# Sequential substitutions in a nanobody against a nucleotidyltransferase domain protein

The target was a polymerase beta nucleotidyltransferase domain-containing protein from the Patescibacteria group; the sequence shown may be one domain of it.

Target sequence: MLNKNIIGQINKIVFRFLDPKRDKVFIFGSRASDKAMKFSDIDIGIETKRKIRGSTIEEIKELFEESDIPYTVDVVDFSDVSDKFKKVAKQKVIYLN

Starting nanobody sequence, numbered sequentially like the target: EVQLVESGGGVVQPGGSLRLSCAASGSISSNYRMAWYRQAPGKQRELVALIFSDGDTYSADSVKGRFTISRVNAKDTVYLQMNSLRPEDTALYYCYMADLEGGDYPDYWGQGTLVTVSS

A model of the two together, with the target as the first chain:
């Protein structure tokens, strides 16, 4: 379970690089489906109408690594994944915006 | 329609200091970030430091405490103060700007300035 403080930190970091009015950002994977182990990664999905540059993904990951968040945060650009992966992963998500 | 021009690169001995600058010109929005990246021969380009329009900064672990990114009051020039330089800091250093107000999130790269740390 992620508390509001952790979700707030994720939100603050991600939206330094993305626009909450134009971009969709969500938690997926085990943390979204109530199957998280105590130290499970946090999986963040990004969905935009345009292709996000690799440098932006790297910068977001760097800020998560330097943050006080006590979990490994993985960031996935959903504009770059297969439709099959997208359908499975988005069956259960928690939107940040 | 933003141009970035780096300067300040050169050859310096280990332990030395350099100050890189990046002058931005053109149609600069009010919501952007600027960064320094570097690329050593045969290696992937890596993030060195970021500065946001509100003045917040971040630095990569490899340079934390040695390099400082900053901006002048006029907001169109950023600096990278590089102290305690090591041979592994040798790289081509690029200025980068990402505009959050453009429709496609436009970004811009400078041509790069070479830093060589060598005895």

All structures and all binding outcomes described here were computed by a structure prediction model; none was measured in an experiment.

## 1. Y58H and E101D

The first mutant combined two substitutions. In CDR2, Y58 had packed against target L63. In CDR3, E101 had only grazed target R22. The pair was predicted to boost binding, and this mutant became the current lead. H58 still packed on L63 and added packing and a hydrogen bond to target E66, while D101 stayed at the edge of R22. Nearby, binder D104 gained a salt bridge with target R50. A likely reason is that histidine, being polar, suits the acidic E66 better than tyrosine did, though E101D was not tested separately.

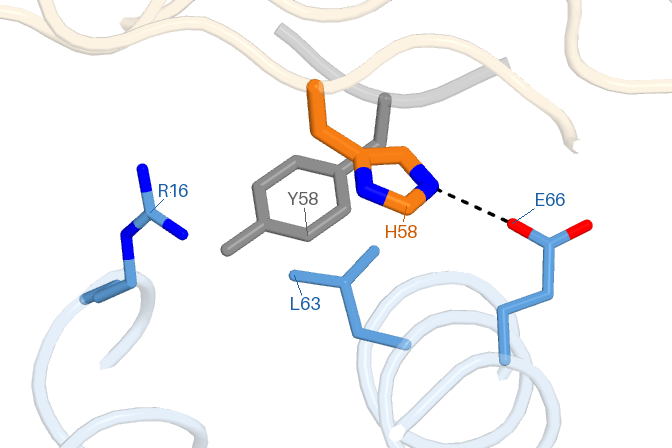
Close-up of Y58H, with the old side chain gray, the new one orange, and target residues R16, L63 and E66 blue. The close-ups each come from a single predicted structure, whose polar contacts are dashed; the discussion ignores those that don't recur across predictions.

## 2. R33T and H58L

The next mutant changed R33 in CDR1, which packed on target F17, hydrogen-bonded to T56 and formed a salt bridge with E59. It also replaced the newly introduced H58, with its contacts to L63 and E66. In silico it underperformed the current lead by a wide margin, and the lead was kept. The model gave no trustworthy placement for this mutant, so its new contacts cannot be read. The loss is consistent with removing a positive charge that faced E59 and a polar group that faced E66, but the two effects cannot be separated.

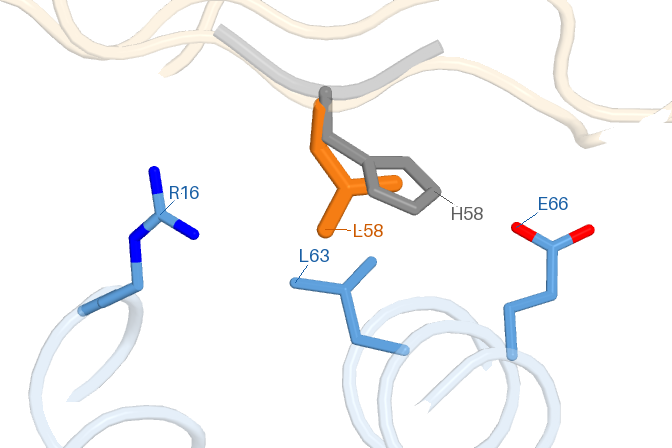
Close-up of H58L, with the mutant laid onto the earlier design's pose and target residues R16, L63 and E66 drawn.

## 3. F52V and P106S

F52, in CDR2, packed against target R16 and F17, and P106, in CDR3, lay at the margin of target R53. Both were substituted together. The prediction was a large loss, so the current lead stayed in place. Again no reliable pose emerged. Valine is smaller than phenylalanine and has no aromatic ring, which probably left F17 and R16 less well covered; the part played by P106S is unknown.

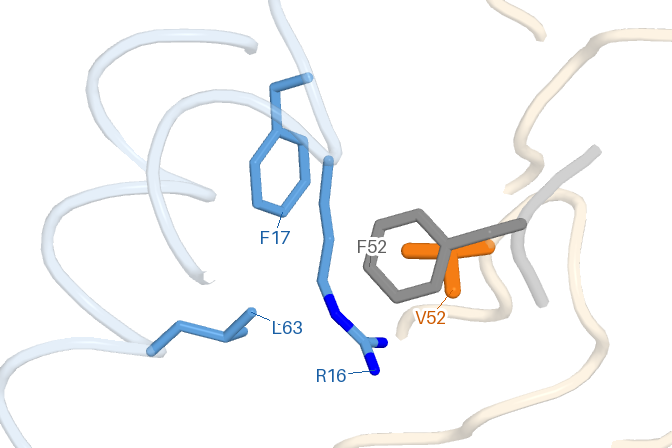
Close-up of F52V, with target residues R16, F17 and L63 drawn.

## 4. L50F and D107G

This mutant enlarged L50 in CDR2, which packed on target F17, and removed the side chain of D107 in CDR3, which packed on target G54 and hydrogen-bonded to the backbone of S55. It came out behind the current lead in the prediction and was not carried forward. F50 reached more of the target, packing on F17, E59, E62 and L63, whereas G107 merely skirted R53. The wider apolar contact apparently did not make up for the lost polar one, although L50F may have carried a cost of its own.

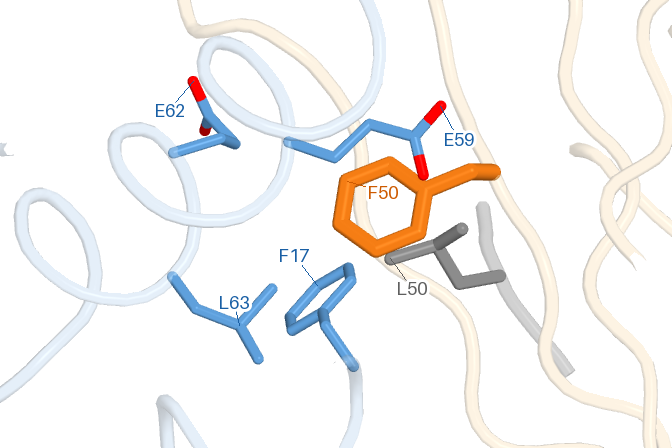
Close-up of L50F, with target residues F17, E59, E62 and L63 drawn.

## 5. Y96L and G102S

Two CDR3 positions changed here. Y96 packed on target S55 and E59, while G102 had no lasting contact with the target. The mutant outperformed its parent in silico and became the current lead. L96 now made only slight contact with S55 and E59, but the backbone of S102 formed a hydrogen bond to target R22, and the side chain of binder D107 gained one to S55. These added polar contacts may account for the gain, since direct contact at position 96 shrank.

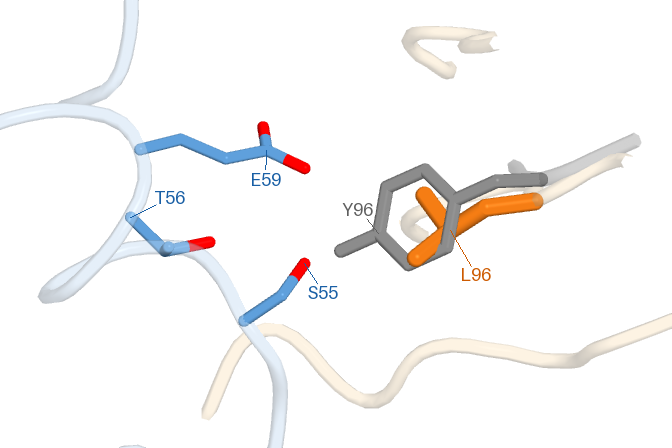
Close-up of Y96L, with target residues S55, T56 and E59 drawn.

## 6. R33K and Y105V

R33 was exchanged for the other long basic residue, keeping its charge opposite E59. In the same mutant, Y105 of CDR3 was replaced; it had packed on target L18, D23 and I52 and hydrogen-bonded to R22, D23 and the backbone of D19. Binding was predicted to diminish severely, and the current lead was retained. K33 kept the salt bridge with E59 and the packing on F17, but V105 did little more than brush R53. The contacts therefore point towards the lost tyrosine, whose ring and hydroxyl valine lacks, without clearing R33K.

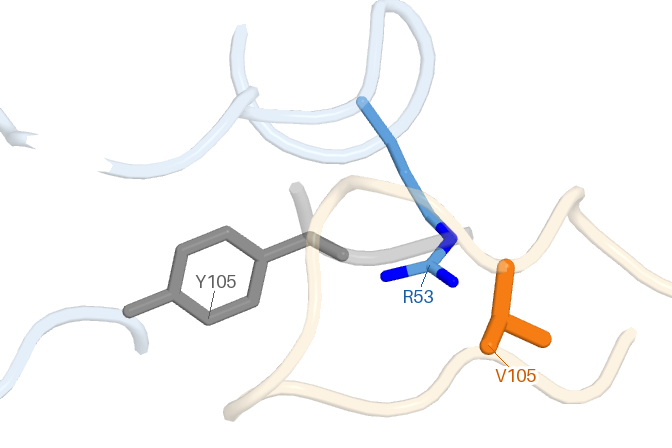
Close-up of Y105V, with the old binder laid onto the new pose and target residue R53 drawn.

## 7. D101P and D107N

D101 offered a backbone hydrogen bond to target R22, and D107 packed on target G54 and S55 while hydrogen-bonding to S55 and its backbone. With both replaced, predicted binding was essentially unchanged, and the current lead was kept. The pose shifted: P101 packed on target L18 and D19, and N107 packed on R53 while keeping a hydrogen bond to S55. New packing may have offset the lost polar contacts, and asparagine, though uncharged, is still polar.

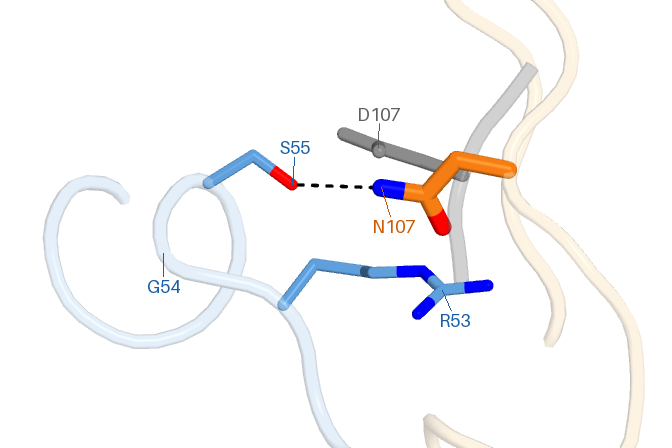
Close-up of D107N, with target residues R53, G54 and S55 drawn.

## 8. D56Y and L100M

In CDR2, D56 formed a salt bridge with target R16. In CDR3, L100 contributed a backbone hydrogen bond to target R22. Substituting both produced a predicted gain, and the mutant replaced the current lead. Y56 packed on R16 instead of pairing with its charge, and M100 packed on target F17 while keeping the backbone bond. Binder R33 also gained a hydrogen bond to S55. Methionine's apolar side chain plausibly suits the aromatic F17, but this mutant alone does not show which substitution helped.

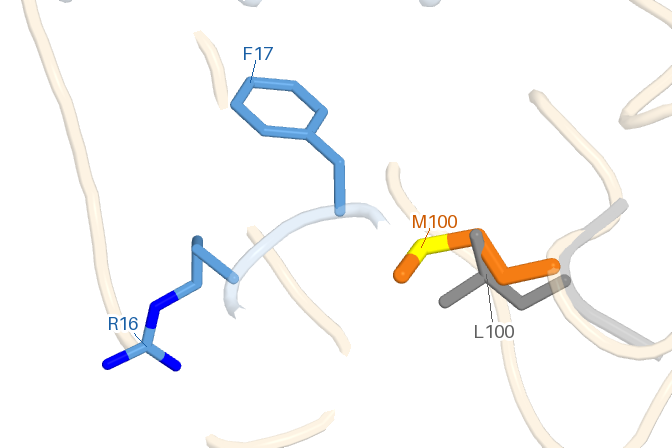
Close-up of L100M, with target residues R16 and F17 drawn.

## 9. A98T and G103D

Both substitutions fell in CDR3. A98 had no stable target contact, and G103 only skimmed target R22, T48 and R50. The mutant was predicted to stabilize the complex relative to its parent and became the current lead. T98 lightly touched S55 and T56, while D103 packed on target K49 and R50 and formed a salt bridge with R50. A negative charge beside two basic residues is the likelier source of the gain, though A98T was not isolated.

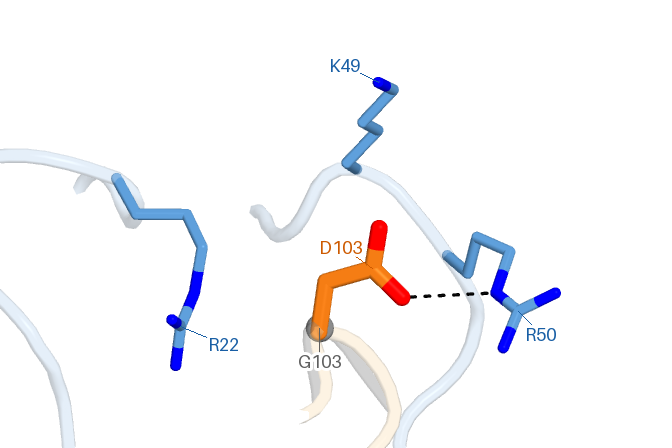
Close-up of G103D, with target residues R22, K49 and R50 drawn.

## 10. D104W and Y105N

D104 formed salt bridges with target R50 and R53. Its neighbour Y105 packed on L18 and I52 and hydrogen-bonded to R22, D23 and the backbone of D19. Replacing both was predicted to destabilize the complex strongly, leaving the current lead as it was. W104 made only faint contact with K51 and R53, and N105 kept a single hydrogen bond, to R50. The mutant lost both an acid among basic residues and an aromatic ring, either of which could matter.

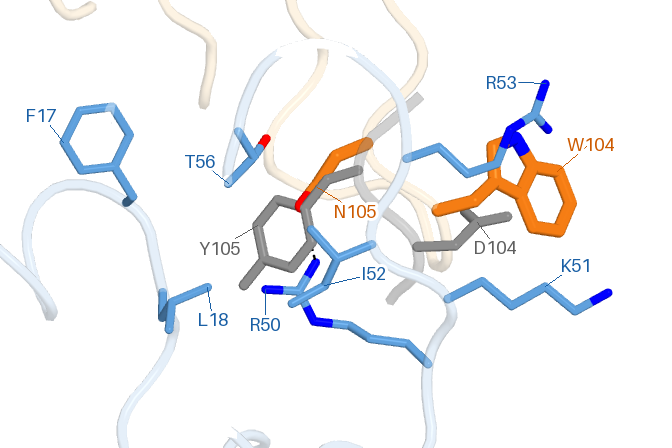
Close-up of Y105N and D104W, with target residues F17, L18, R50, K51, I52, R53 and T56 drawn.

## 11. T98S and Y105N

Here Y105N was paired with a milder change at T98, which lightly touched target S55 and T56. The result was another large predicted loss, and the current lead stood. S98 still touched S55, but N105 kept only a backbone hydrogen bond to R53. Asparagine is polar yet has no ring to cover L18 and I52, which probably explains part of the drop.

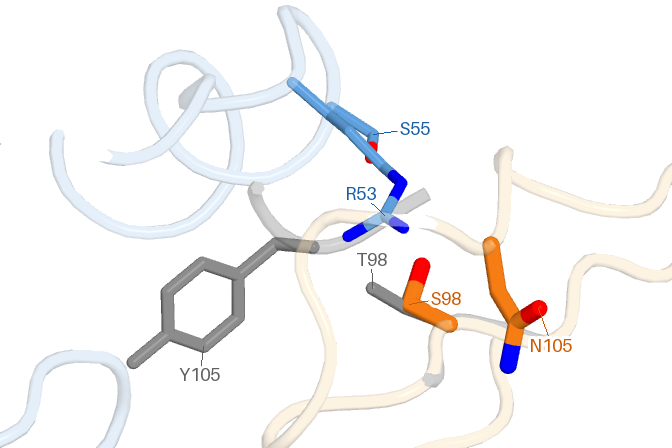
Close-up of Y105N and T98S, with the old binder laid onto the new pose and target residues R53 and S55 drawn.

## 12. R33L and F52R

R33 now packed on target F17 and T56, hydrogen-bonded to S55 and T56, and held its salt bridge with E59; F52 packed on R16 and F17. This mutant made the first apolar and the second basic. It fell far behind the current lead in the prediction and was dropped. No dependable pose was obtained. Leucine cannot pair with E59, and arginine at 52 would bring positive charge near the target's own R16, so both changes look unfavorable.

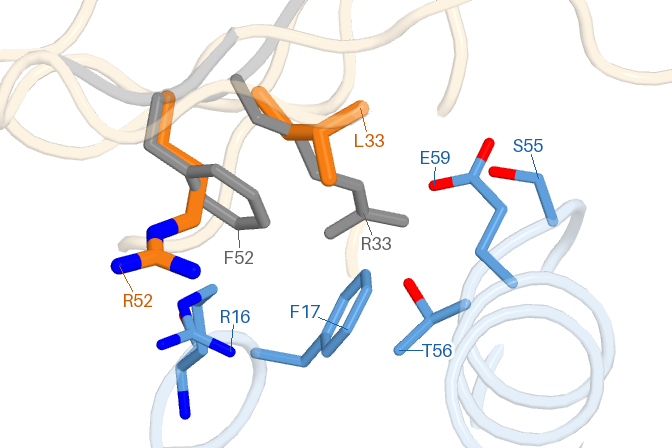
Close-up of R33L and F52R, with the mutant laid onto the earlier design's pose and target residues R16, F17, S55, T56 and E59 drawn.

## 13. N31E and Y56D

N31, in CDR1, had no steady target contact, and Y56 packed on target R16. Changing both left predicted binding about level, so the current lead was not replaced. E31 also stayed clear of the target, while D56 restored the salt bridge with R16. It seems that R16 can be met by either an aromatic ring or an acid.

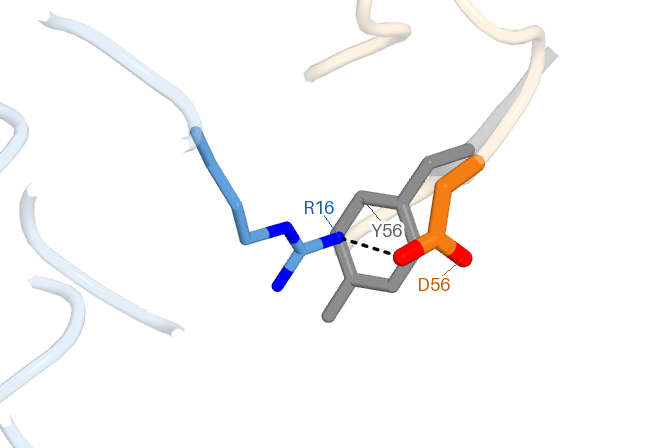
Close-up of Y56D, with target residue R16 drawn.

## 14. S102G and Y105F

S102 now just touched target R22, and Y105 kept its packing on L18 and I52 and its hydrogen bonds to R22, D23 and the backbone of D19. The double mutant showed a predicted loss, and the current lead remained. F105 still packed on L18 and I52, adding R50 and T56, but its hydrogen bonds were gone. The missing hydroxyl is a plausible cause, although binder D103 also lost its salt bridge with R50.

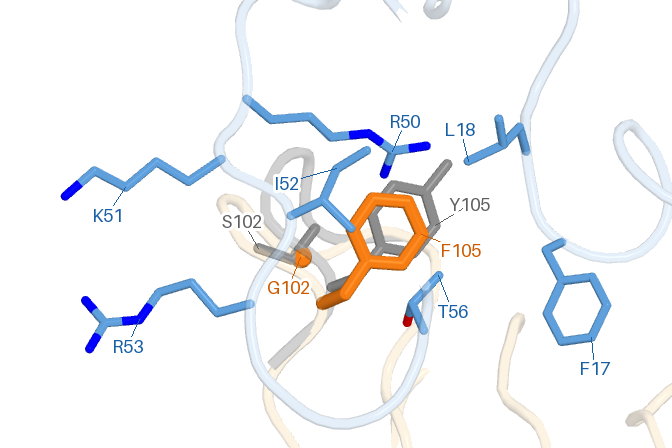
Close-up of Y105F and S102G, with target residues F17, L18, R50, K51, I52, R53 and T56 drawn.

## 15. T98S and D107E

T98 touched target S55 and T56 lightly; D107 packed on G54 and S55 and hydrogen-bonded to S55 and its backbone. Together, the substitutions were predicted to weaken binding greatly, and the current lead was kept. S98 lost its slight contacts. E107 packed on R53 and kept a hydrogen bond to S55, but not the one to its backbone. The longer acid may fit less well here, yet these contacts alone do not fully explain so large a drop.

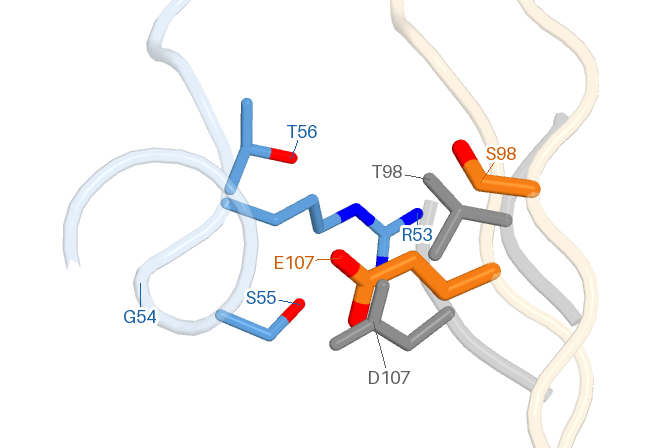
Close-up of D107E and T98S, with target residues R53, G54, S55 and T56 drawn.

## 16. R33H and Y105N

The last mutant altered two well-connected residues: R33, with its contacts to F17, S55, T56 and E59, and Y105, with its contacts to L18, D19, R22, D23 and I52. The predicted loss was large, and the current lead was unchanged. The model could not place the mutant with confidence. Histidine is shorter than arginine and less reliably charged, which may weaken its pairing with E59, while N105 again lacked the ring.

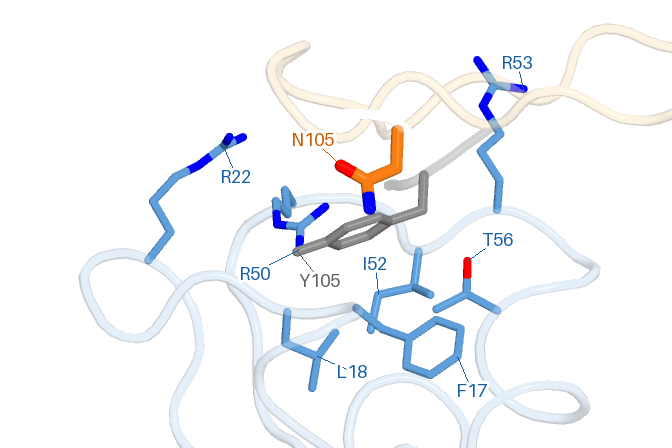
Close-up of Y105N, with target residues F17, L18, R22, R50, I52, R53 and T56 drawn.

## The best design and what this target wants from a binder

The best design overall was the mutant carrying A98T and G103D on top of the earlier accepted substitutions. It was predicted to bind far better than the starting nanobody.

Final nanobody sequence: EVQLVESGGGVVQPGGSLRLSCAASGSISSNYRMAWYRQAPGKQRELVALIFSDGYTHSADSVKGRFTISRVNAKDTVYLQMNSLRPEDTALYYCLMTDMDSDDYPDYWGQGTLVTVSS

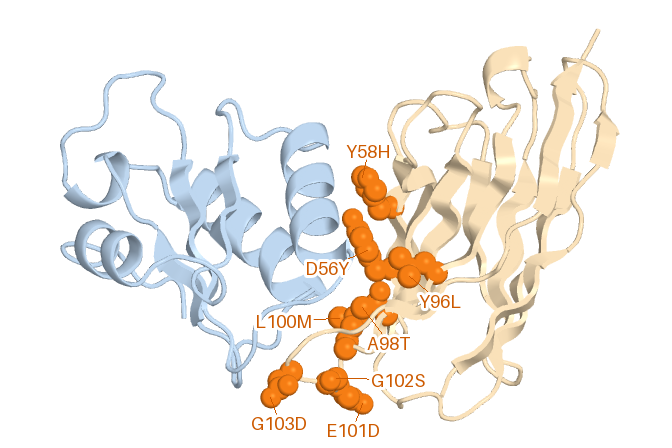
The whole final complex, with the target pale blue, the binder pale orange, and side chains that differ from the start shown as orange spheres.

The predictions favor a binder that meets an apolar patch and two kinds of charge at once. At position 33, arginine served target E59, F17, S55 and T56; every mutant with threonine, lysine, leucine or histidine there lost heavily, although each carried a second substitution. At position 52, a large aromatic side chain over F17 and R16 was favored, and both valine and arginine appeared in poor mutants.

Tyrosine at 105 seems to need both its ring and its hydroxyl. Mutants with valine or asparagine fell far behind, and the one with phenylalanine, which kept the ring, lost less. Methionine at 100 suited F17 in the best design, and histidine at 58 suited E66, but neither was tested alone.

Around the basic residues K49, R50 and R53, acids at 103 and 104 were favored, and swapping the latter for tryptophan is best avoided. At 107, a short polar side chain near S55 is the safer choice: asparagine held level, while the mutants with glycine and glutamate lost ground. Position 56 appears tolerant, accepting tyrosine or aspartate against R16. Threonine at 98 is worth keeping, since both mutants with serine there did poorly, though their partner substitutions may be to blame.